# Fitting an antibody to L-threonylcarbamoyladenylate synthase

The target is L-threonylcarbamoyladenylate synthase from a Nanoarchaeota archaeon, possibly a single domain of it. The site consists mostly of loops and strands, with many lysines and arginines alongside hydrophobic patches.

Target sequence: MTLEITLEVAMTAKKEILEKMKNGDVFIHPTDTVYGIGCDATNPSSVQRIKDIKKSRHPLSVIAPSMQWIRKNLIVNHDEFLNKFPGPYTLIMKKNDPEAMPWISKNDKIGVRMPDHLITDLIKEFGKPFITTSLNISGKPVIKNLKDLTKNMVDCVDVIINAGILKGRPSTVYDLSGPKIVKIR

The binder is an antibody Fv, numbered sequentially along each chain. Its residues are marked heavy or light, and unmarked residues belong to the target.

Starting design: VH: EVQLVESGGGLVQPGRSLRLSCTTSGFTFDDYEISWFRQAPGKGLEWVGFIQDEVDGGTAEYAAFVKGRFTISRDDSRSIAYLQMTSLKPEDTAVYYCSRVGDYYMFIDYWGQGTLVTVSS VL: DILMTQTPLSLSVTPGQPASISCKSSQSLEDFNNNSYLYWYLQKPGQSPQLLIYEATILASGVPERFSGSGSGTDFTLKIRRVEAEDVGVYYCMQDLYNKITFGQGTKVEIK

A model of the two together, with the target as the first chain:
């Protein structure tokens, strides 16, 4: 049975939400851009559930729990760009260990976010990276209003954190993995 | 240097079987998804299917026209991918290419030279 | 399956003049990270295909700057600012959004 709660309730019940994250639950959650679908990034089974829901083998992104995590796990070629966090940005960076986290990205690169949103505070308390990807139904635009979820989508996830209709401000994507900064979109 | 070389093509009668090989060198084969494409004479490119690397479960996906007639497999110890074709039809006549899917952006970065399969009585 | 439609199917260009190729998909090619899984390939006469553009707009390594890609959602364009003799061949748009790859029909580019 999928738990659906408001963002306000989730922030009040942090201990329960963090326990669900630790158990590998799959969440629909708000961000500073659009709704995402996510889970404990260190749980390969949960990550596979997200891939199955998305019907995609493409690399996923993570919400970093801290700047310390970023500096420990990723190669920081363009340190000034980390000042964009928190914010509506996705930074593509090289992993320090190219064999790390192959269930998220099998190559040497990974997309990282730190949204300007209360979800980032939850992930900071969680203390581990958290998968995030935009919520969309096969072949349709990204969902901005959770009333547009199908029953199948609801039944595929464990927790839905409802923050109403999101503004839909686009995420800006930069590839920082090479010597040049490349704006993807 | 990265190379993919297709072999095993030739003339075959309708209803028969044929196995194509994709022999690879110059990269760590185990880490890469391999895709098969075909191109009928004078026609456009058509995707046949892919097989993922073993870390992602070694799963294969196929185009709708395959309908269970083709099987993609890989032998990581020999760095070879295979396309097993059965119940061949004249419309399967094409040059068959194998290719490597690389990089974070999932583009196809290297293609073989192709091998011709002709299905005719 | 996602249908990819290219126009024109054939294009004859005077050397040094621009060329433009349209690709339309039957559904949006943007995914969960706002990526566009739209690619452009060139198959020169007698050769295997080669990558020109990925993410709809990003030039692959070694591709001349006279090539550019634009578009999003369902409408995409490849442009060649000044066509050169080595640009002849068949251009294909390709998508790989939901683990089922499809191509446009191809656009043959020739020199007048």
């Amino acid at each position: 049975m999928t738990l659906e709660i408001t963002l306000e309730v989730a922030m009040t019940a942090k201990k329960e939400i963090l326990e669900k994250m630790k158990n590998g639950d799959v969440f629909i959650h708000p961000t500073d851009t659009v709704y995402g679908i996510g889970c404990d990034a260190t749980n390969p089974s949960s990550v596979q559930r997200i891939k199955d829901i998305k019907k995609s083998r493409h690399p996923l992104s993570v919400i970093a729990p801290s700047m310390q995590w970023i500096r420990k796990n990723l190669i920081v070629n363009h340190d000034e760009f980390l000042n964009k966090f928190p914010g509506p940005y996705t930074l593509i960076m090289k992993k320090n260990d190219p064999e790390a986290m192959p269930w998220i990205s099998k190559n040497d690169k990974i997309g990282v976010r730190m949204p300007d949103h209360l979800i980032t505070d939850l992930i900071k308390e969680f203390g581990k990276p958290f998968i995030t990807t935009s919520l969309n139904i096969s072949g349709k635009p990204v969902i901005k209003n959770l009333k547009d979820l199908t029953k199948n989508m609801v039944d595929c996830v464990d927790v839905i954190i409802n923050a109403g209709i999101l503004k839909g401000r686009p995420s800006t994507v930069y590839d920082l993995s090479g010597p040049k900064i490349v704006k993807i979109r | 240097e990265v190379q993919l070389v297709e072999s095993g093509g030739g003339l075959v009668q309708p209803g028969r079987s044929l196995r194509l090989s994709c022999t690879t060198s110059g990269f760590t084969f185990d880490d890469y998804e391999i895709s098969w494409f075909r191109q009928a004479p004078g026609k456009g490119l058509e995707w046949v299917g892919f097989i993922q690397d073993e870390v992602d479960g070694g799963t294969a996906e196929y185009a709708a026209f395959v309908k269970g007639r083709f099987t993609i497999s890989r032998d990581d110890s020999r760095s070879i991918a295979y396309l097993q074709m059965t119940s061949l039809k004249p419309e399967d006549t094409a040059v068959y290419y194998c290719s490597r899917v690389g990089d974070y952006y999932m583009f196809i970065d290297y293609w073989g030279q192709g091998t011709l399969v002709t299905v005719s009585s | 399956d996602i249908l990819m439609t290219q126009t024109p199917l054939s294009l004859s260009v005077t050397p040094g003049q621009p060329a433009s190729i349209s690709c339309k998909s039957s559904q949006s090619l943007e995914d969960f990270n706002n990526n566009s899984y739209l690619y452009w390939y060139l198959q020169k006469p007698g050769q295997s295909p080669q990558l020109l553009i990925y993410e709809a707009t990003i030039l692959a390594s070694g591709v001349p700057e006279r090539f550019s890609g634009s578009g999003s959602g369902t409408d995409f364009t490849l442009k060649i600012r000044r066509v050169e003799a080595e640009d002849v061949g068949v251009y294909y748009c390709m998508q790989d959004l939901y683990n089922k790859i499809t191509f446009g029909q191809g656009t043959k580019v020739e020199i007048k």

Every structure and outcome here is computed, and none comes from an experiment. Each round makes replacements in the baseline, the best design so far, and they carry forward only if predicted binding improves.

## The central patch and its borders

Q: Round 1 makes heavy Y104F and light F32D. Heavy Y104, in CDR-H3, rests on P59, I92, K109 and I110, while light F32, in CDR-L1, touches K54. True or false: predicted binding changes very little.

A: False; it deteriorates. Heavy F104 keeps the tyrosine's contacts and adds N107, while light D32 trades K54 for V142. Losing the light-chain ring may be the cost, since aspartate is a poor partner for valine.

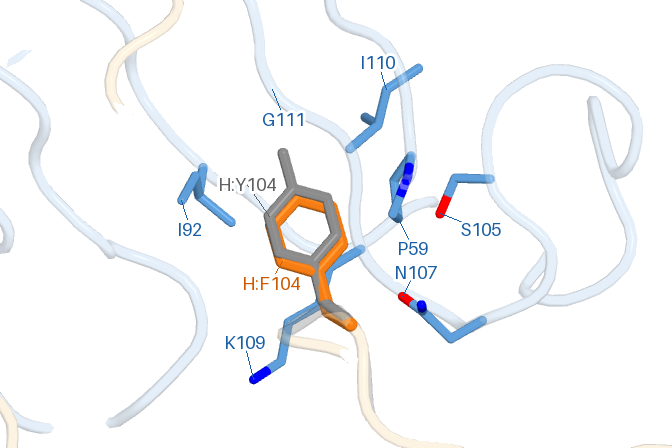
Heavy Y104F near P59, I92 and K109, with the old side chain gray, the new one orange and target residues blue. Each close-up shows one of several predicted models, with close polar atoms joined by dashes; the description keeps to bonds found in a majority of the models.

Q: Round 2 makes heavy V55I, in CDR-H2 against P102, and light N35H, where the asparagine grazes R185. Is predicted binding tighter or looser?

A: Tighter, and both replacements enter the baseline. Heavy I55 still touches P102, and light H35 brushes I92, V173 and I184. Larger side chains may fill these hydrophobic spots better, though neither can take the credit alone.

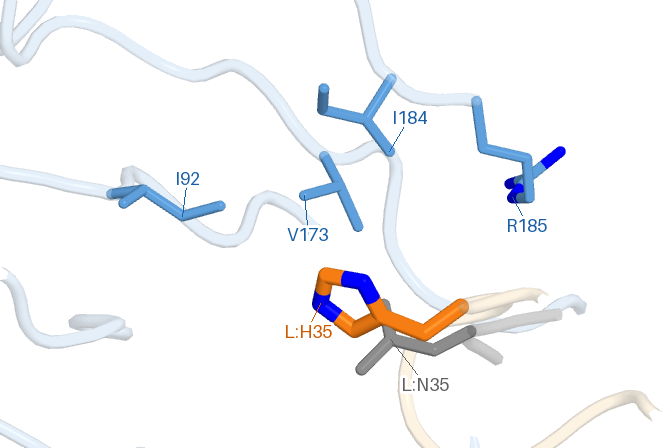
Light N35H beside I92, V173, I184 and R185.

## The edges of the site

Q: Round 3 makes heavy D53L, removing a salt bridge to K106, and light Y39W, where the tyrosine just reaches H58. Does predicted binding go up, go down or stay flat?

A: Down, sharply, with no reliable pose to inspect. Leucine cannot pair with the lysine's charge, and tryptophan may crowd its neighbors.

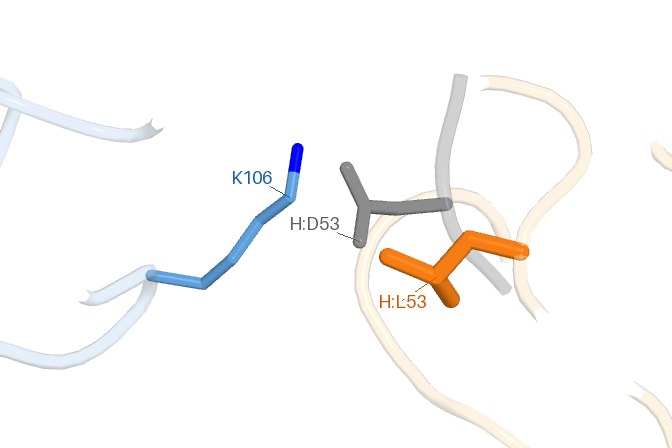
Heavy D53L with K106.

Q: Round 4 makes heavy D53S, at the same salt bridge, and light I58W, where the CDR-L2 isoleucine lies against V182 and I184. True or false: modelled binding hardly changes.

A: False; it deteriorates greatly, and the placement is again uncertain. Both heavy D53 replacements remove the negative charge, suggesting that it matters, but each comes with a bulky tryptophan that could also be responsible.

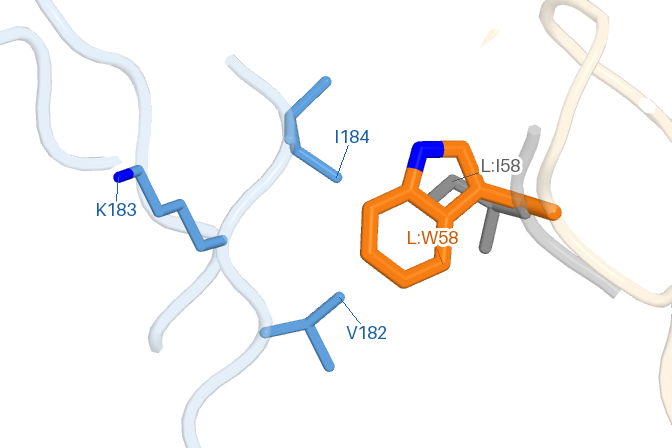
Light I58W with V182, K183 and I184.

Q: Round 5 makes heavy G102D, where the glycine skims N107, and light F32S, removing the ring beside K54. Tighter or looser in the prediction?

A: Looser. Heavy D102 finds no steady partner, while light S32 hydrogen-bonds to S134 and touches V142. Heavy Y104, Y105 and M106 lose contact with I110, I92 and P59, respectively. Replacing the flexible glycine may distort CDR-H3, and the missing ring may also contribute.

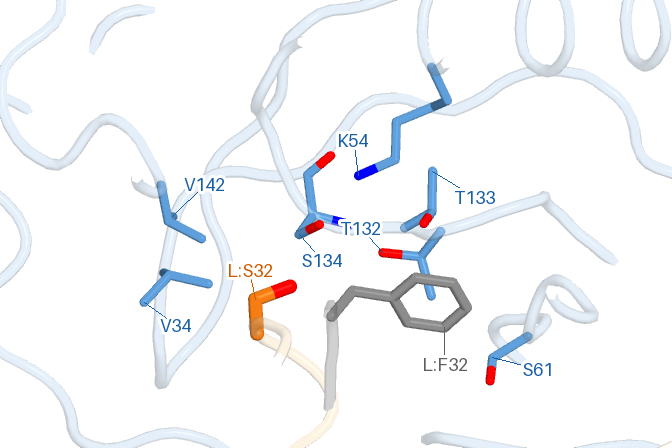
Light F32S near K54, S134 and V142.

## Around R57 and the CDR-H3 patch

Q: Round 6 pairs heavy E33Q, at a salt bridge from CDR-H1 to R57, with heavy Y104F on the P59 and I92 patch. Up, down or flat for predicted binding?

A: Down. Heavy Q33 hydrogen-bonds to R57 but has no charge to offer it. Heavy F104 keeps its packing, so the lost salt bridge is a plausible cause. Light Y98 also loses its hydrogen bond to the G139 backbone.

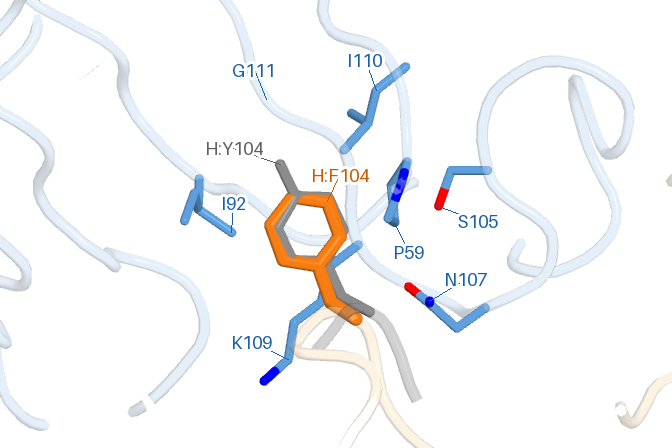
Heavy Y104F among P59, I92, N107, K109 and I110.

Q: Round 7 makes heavy D31E, where the aspartate grazes K106, and heavy Y104I on the same patch. True or false: computed binding changes very little.

A: True, so the baseline stays. Heavy I104 keeps the tyrosine's partners, suggesting that hydrophobic bulk serves here without a ring. Heavy E31 sits near the like-charged E99 with no evident net cost.

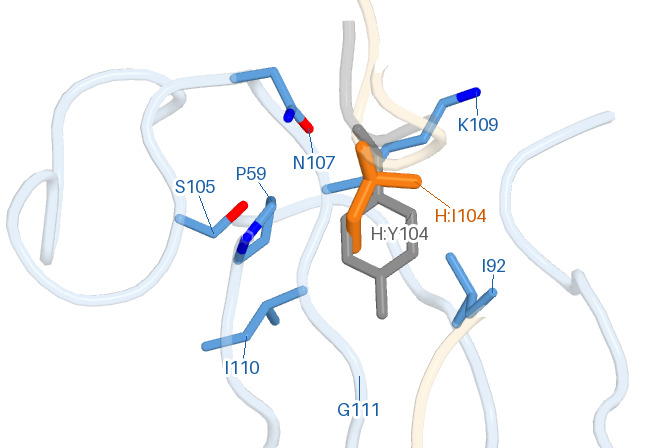
Heavy Y104I with P59, I92, K109 and I110.

Q: Round 8 combines heavy D31E, near K106, with light N99E. This CDR-L3 asparagine touches S56 and hydrogen-bonds to R57's side chain and backbone. Is modelled binding tighter or looser?

A: Much looser. Light E99 only brushes K55 and R57, and the hydrogen bonds are gone. Heavy D31E appears tolerated in round 7, so suspicion falls on light N99E. A well-fitted amide seems to matter more than an opposite charge.

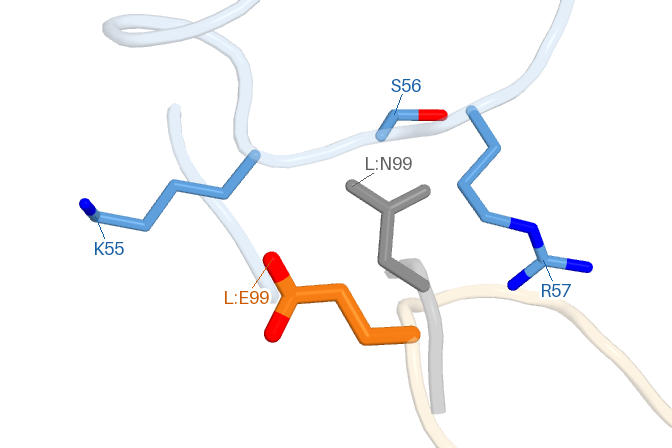
Light N99E beside K55, S56 and R57.

Q: Round 9 makes heavy Y105E and light D96S. The tyrosine covers I92 and I184 and hydrogen-bonds to D175. The aspartate forms a salt bridge with R57 and a backbone hydrogen bond with H58. Up, down or flat in the prediction?

A: Far down, without a dependable pose. Glutamate would bring a charge to hydrophobic residues and could repel D175, while serine gives up the salt bridge. Either might account for the drop.

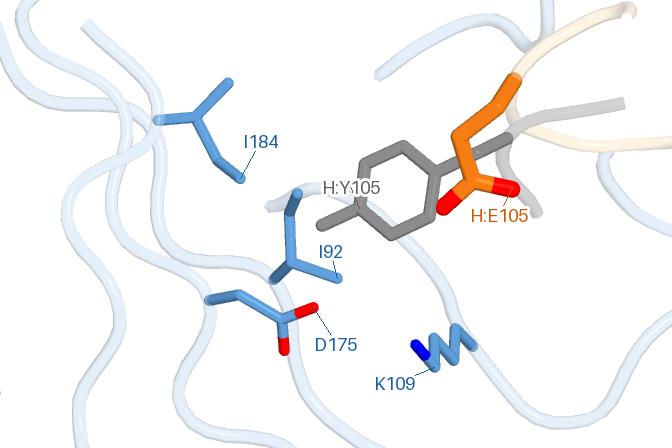
Heavy Y105E with I92, D175 and I184.

Q: Round 10 makes heavy D103L, where the residue touches N107 and forms a backbone hydrogen bond with it, and light D96Y, at the R57 salt bridge. True or false: predicted binding is little changed.

A: False; it deteriorates severely, and no trustworthy complex emerges. Both light D96 replacements remove a charged partner of R57, a possible shared cause. Leucine may also suit the polar N107 poorly.

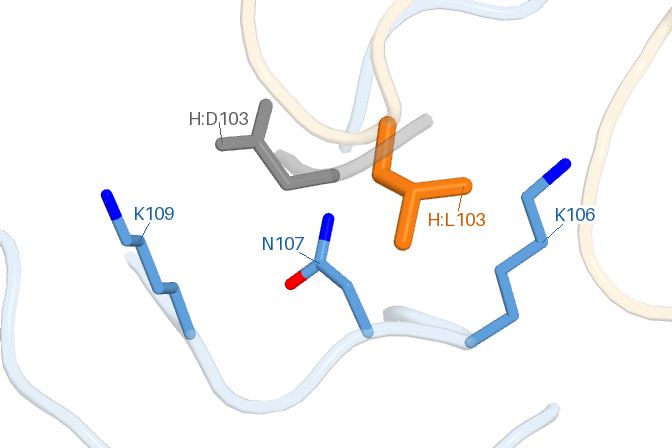
Heavy D103L with K106, N107 and K109.

Q: Round 11 makes heavy Y105G, removing the ring over I92 and I184, and light N99D, changing the amide bonded to R57. Is computed binding tighter or looser?

A: Far looser, with the pose unresolved. Glycine would leave the hydrophobic surface uncovered. Aspartate matches asparagine in size but, like glutamate, lacks its side-chain hydrogen-bond donor. The two effects cannot be separated.

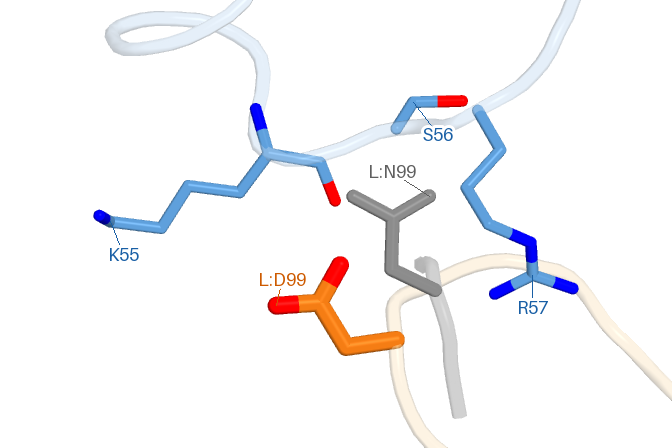
Light N99D with K55, S56 and R57.

Q: Round 12 makes heavy D31N, at the glancing K106 contact, and heavy F50L, where the ring lies against R57. Does predicted binding go up, go down or stay flat?

A: Down. Heavy N31 only skims E99 and K106. Heavy L50 still touches R57, but heavy Q52 loses that contact and light N99 loses S56. A flat ring may support the arginine and its surroundings better than leucine does.

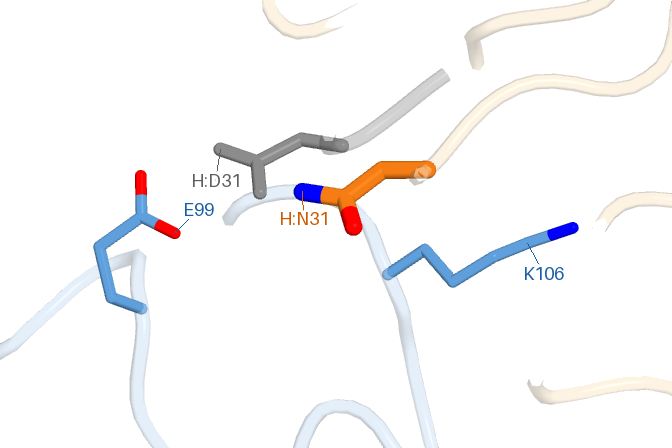
Heavy D31N near E99 and K106.

## CDR-L1 and CDR-H3 together

Q: Round 13 makes heavy D103E, next to N107, and light N33S, where the asparagine hydrogen-bonds to S61. True or false: modelled binding changes very little.

A: True, and neither is kept. Heavy E103 barely reaches N107, though heavy Y104 now touches it, and light S33 hydrogen-bonds to S134 instead. These conservative changes seem to exchange comparable contacts.

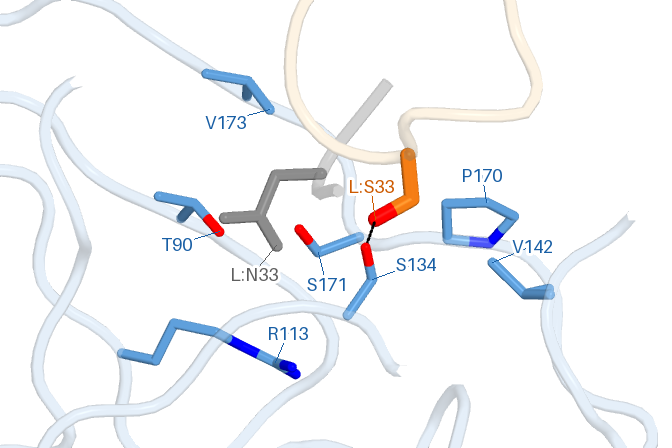
Light N33S near R113, S134 and S171.

Q: Round 14 pairs heavy Y104F, on the P59 and I92 patch, with light N34D, where the asparagine rests against P170 and R185. Tighter or looser in the prediction?

A: Tighter, and both join the baseline. Light D34 forms a salt bridge with K54 and hydrogen bonds with T133 and the S134 backbone, while its own backbone bonds to R185. Light F32 gains V34, V142 and R169, and heavy F104 adds N107. Because heavy Y104F also appears in poorer designs, the new polar network is the likelier explanation, although light N34D is never tried alone.

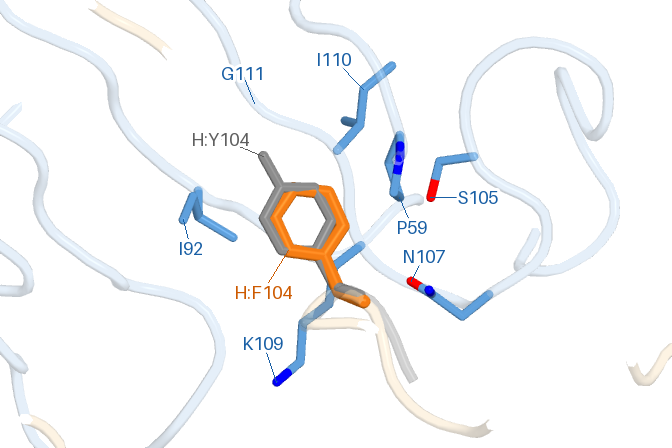
Heavy Y104F beside P59, I92, N107, K109 and I110.

Q: Round 15 makes light F32S and light H35N. The phenylalanine now nestles among T33, V34, V142, G168, R169 and P170, while the histidine grazes H58, P59 and R185. Up, down or flat for computed binding?

A: Down. Light S32 packs only against S134, and light N35 brushes R185. Light D34 loses its packing on T133, and light Q27 its hydrogen bond to G139. The ring probably helps seat CDR-L1, consistent with rounds 1 and 5, though losing the histidine may matter too.

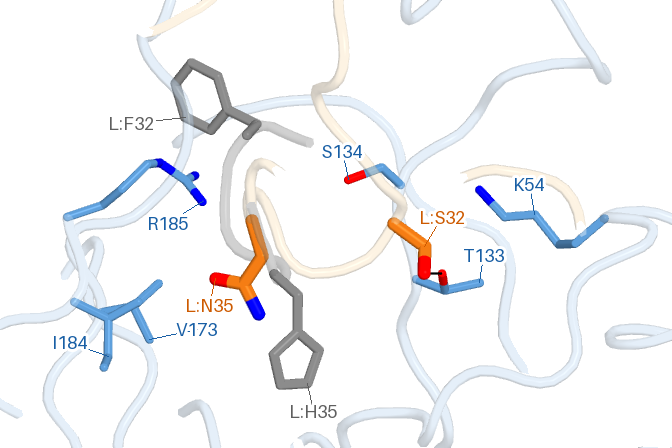
Light F32S and H35N near K54, S134 and R185, with the old binder laid onto the new pose.

## What the target wants

The best design comes from round 14 and carries heavy V55I and Y104F with light N34D and N35H. It is predicted to bind better than the start, with a confidently modelled interface.

Final design: VH: EVQLVESGGGLVQPGRSLRLSCTTSGFTFDDYEISWFRQAPGKGLEWVGFIQDEIDGGTAEYAAFVKGRFTISRDDSRSIAYLQMTSLKPEDTAVYYCSRVGDFYMFIDYWGQGTLVTVSS VL: DILMTQTPLSLSVTPGQPASISCKSSQSLEDFNDHSYLYWYLQKPGQSPQLLIYEATILASGVPERFSGSGSGTDFTLKIRRVEAEDVGVYYCMQDLYNKITFGQGTKVEIK

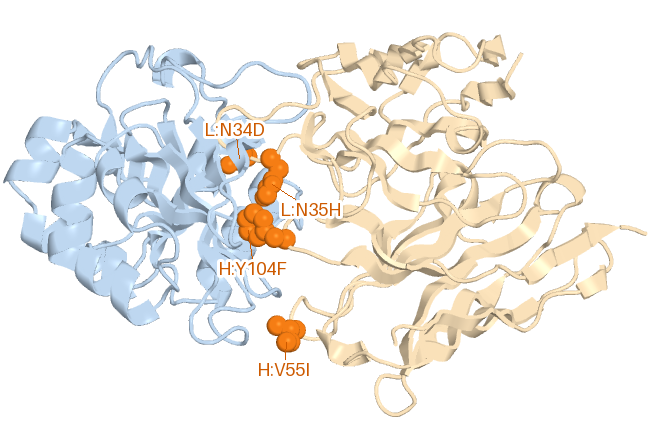
The final complex, with the target pale blue, the binder pale orange and side chains that differ from the start as orange spheres.

Since replacements come in pairs, the preferences at single positions are inferences. Around R57, the predictions favor acids at heavy 33 and light 96, a ring at heavy 50 and asparagine at light 99. They also favor aspartates at heavy 53, facing K106, and light 34, facing K54.

On the surface spanning P59, I92 and I184, they favor a hydrophobic side chain at heavy 104 and tyrosine at heavy 105. The best design also keeps phenylalanine at light 32, histidine at light 35 and isoleucine at heavy 55. Heavy 31, heavy 103 and light 33 appear to accept conservative changes.

The predictions argue against removing the salt bridges to R57 and K106, shrinking the rings at light 32 and heavy 105, or putting tryptophan at light 39 or 58. Despite the site's many positive residues, they favor added acid only where it finds a well-placed partner, and disfavor it at light 32, light 99, heavy 102 and heavy 105.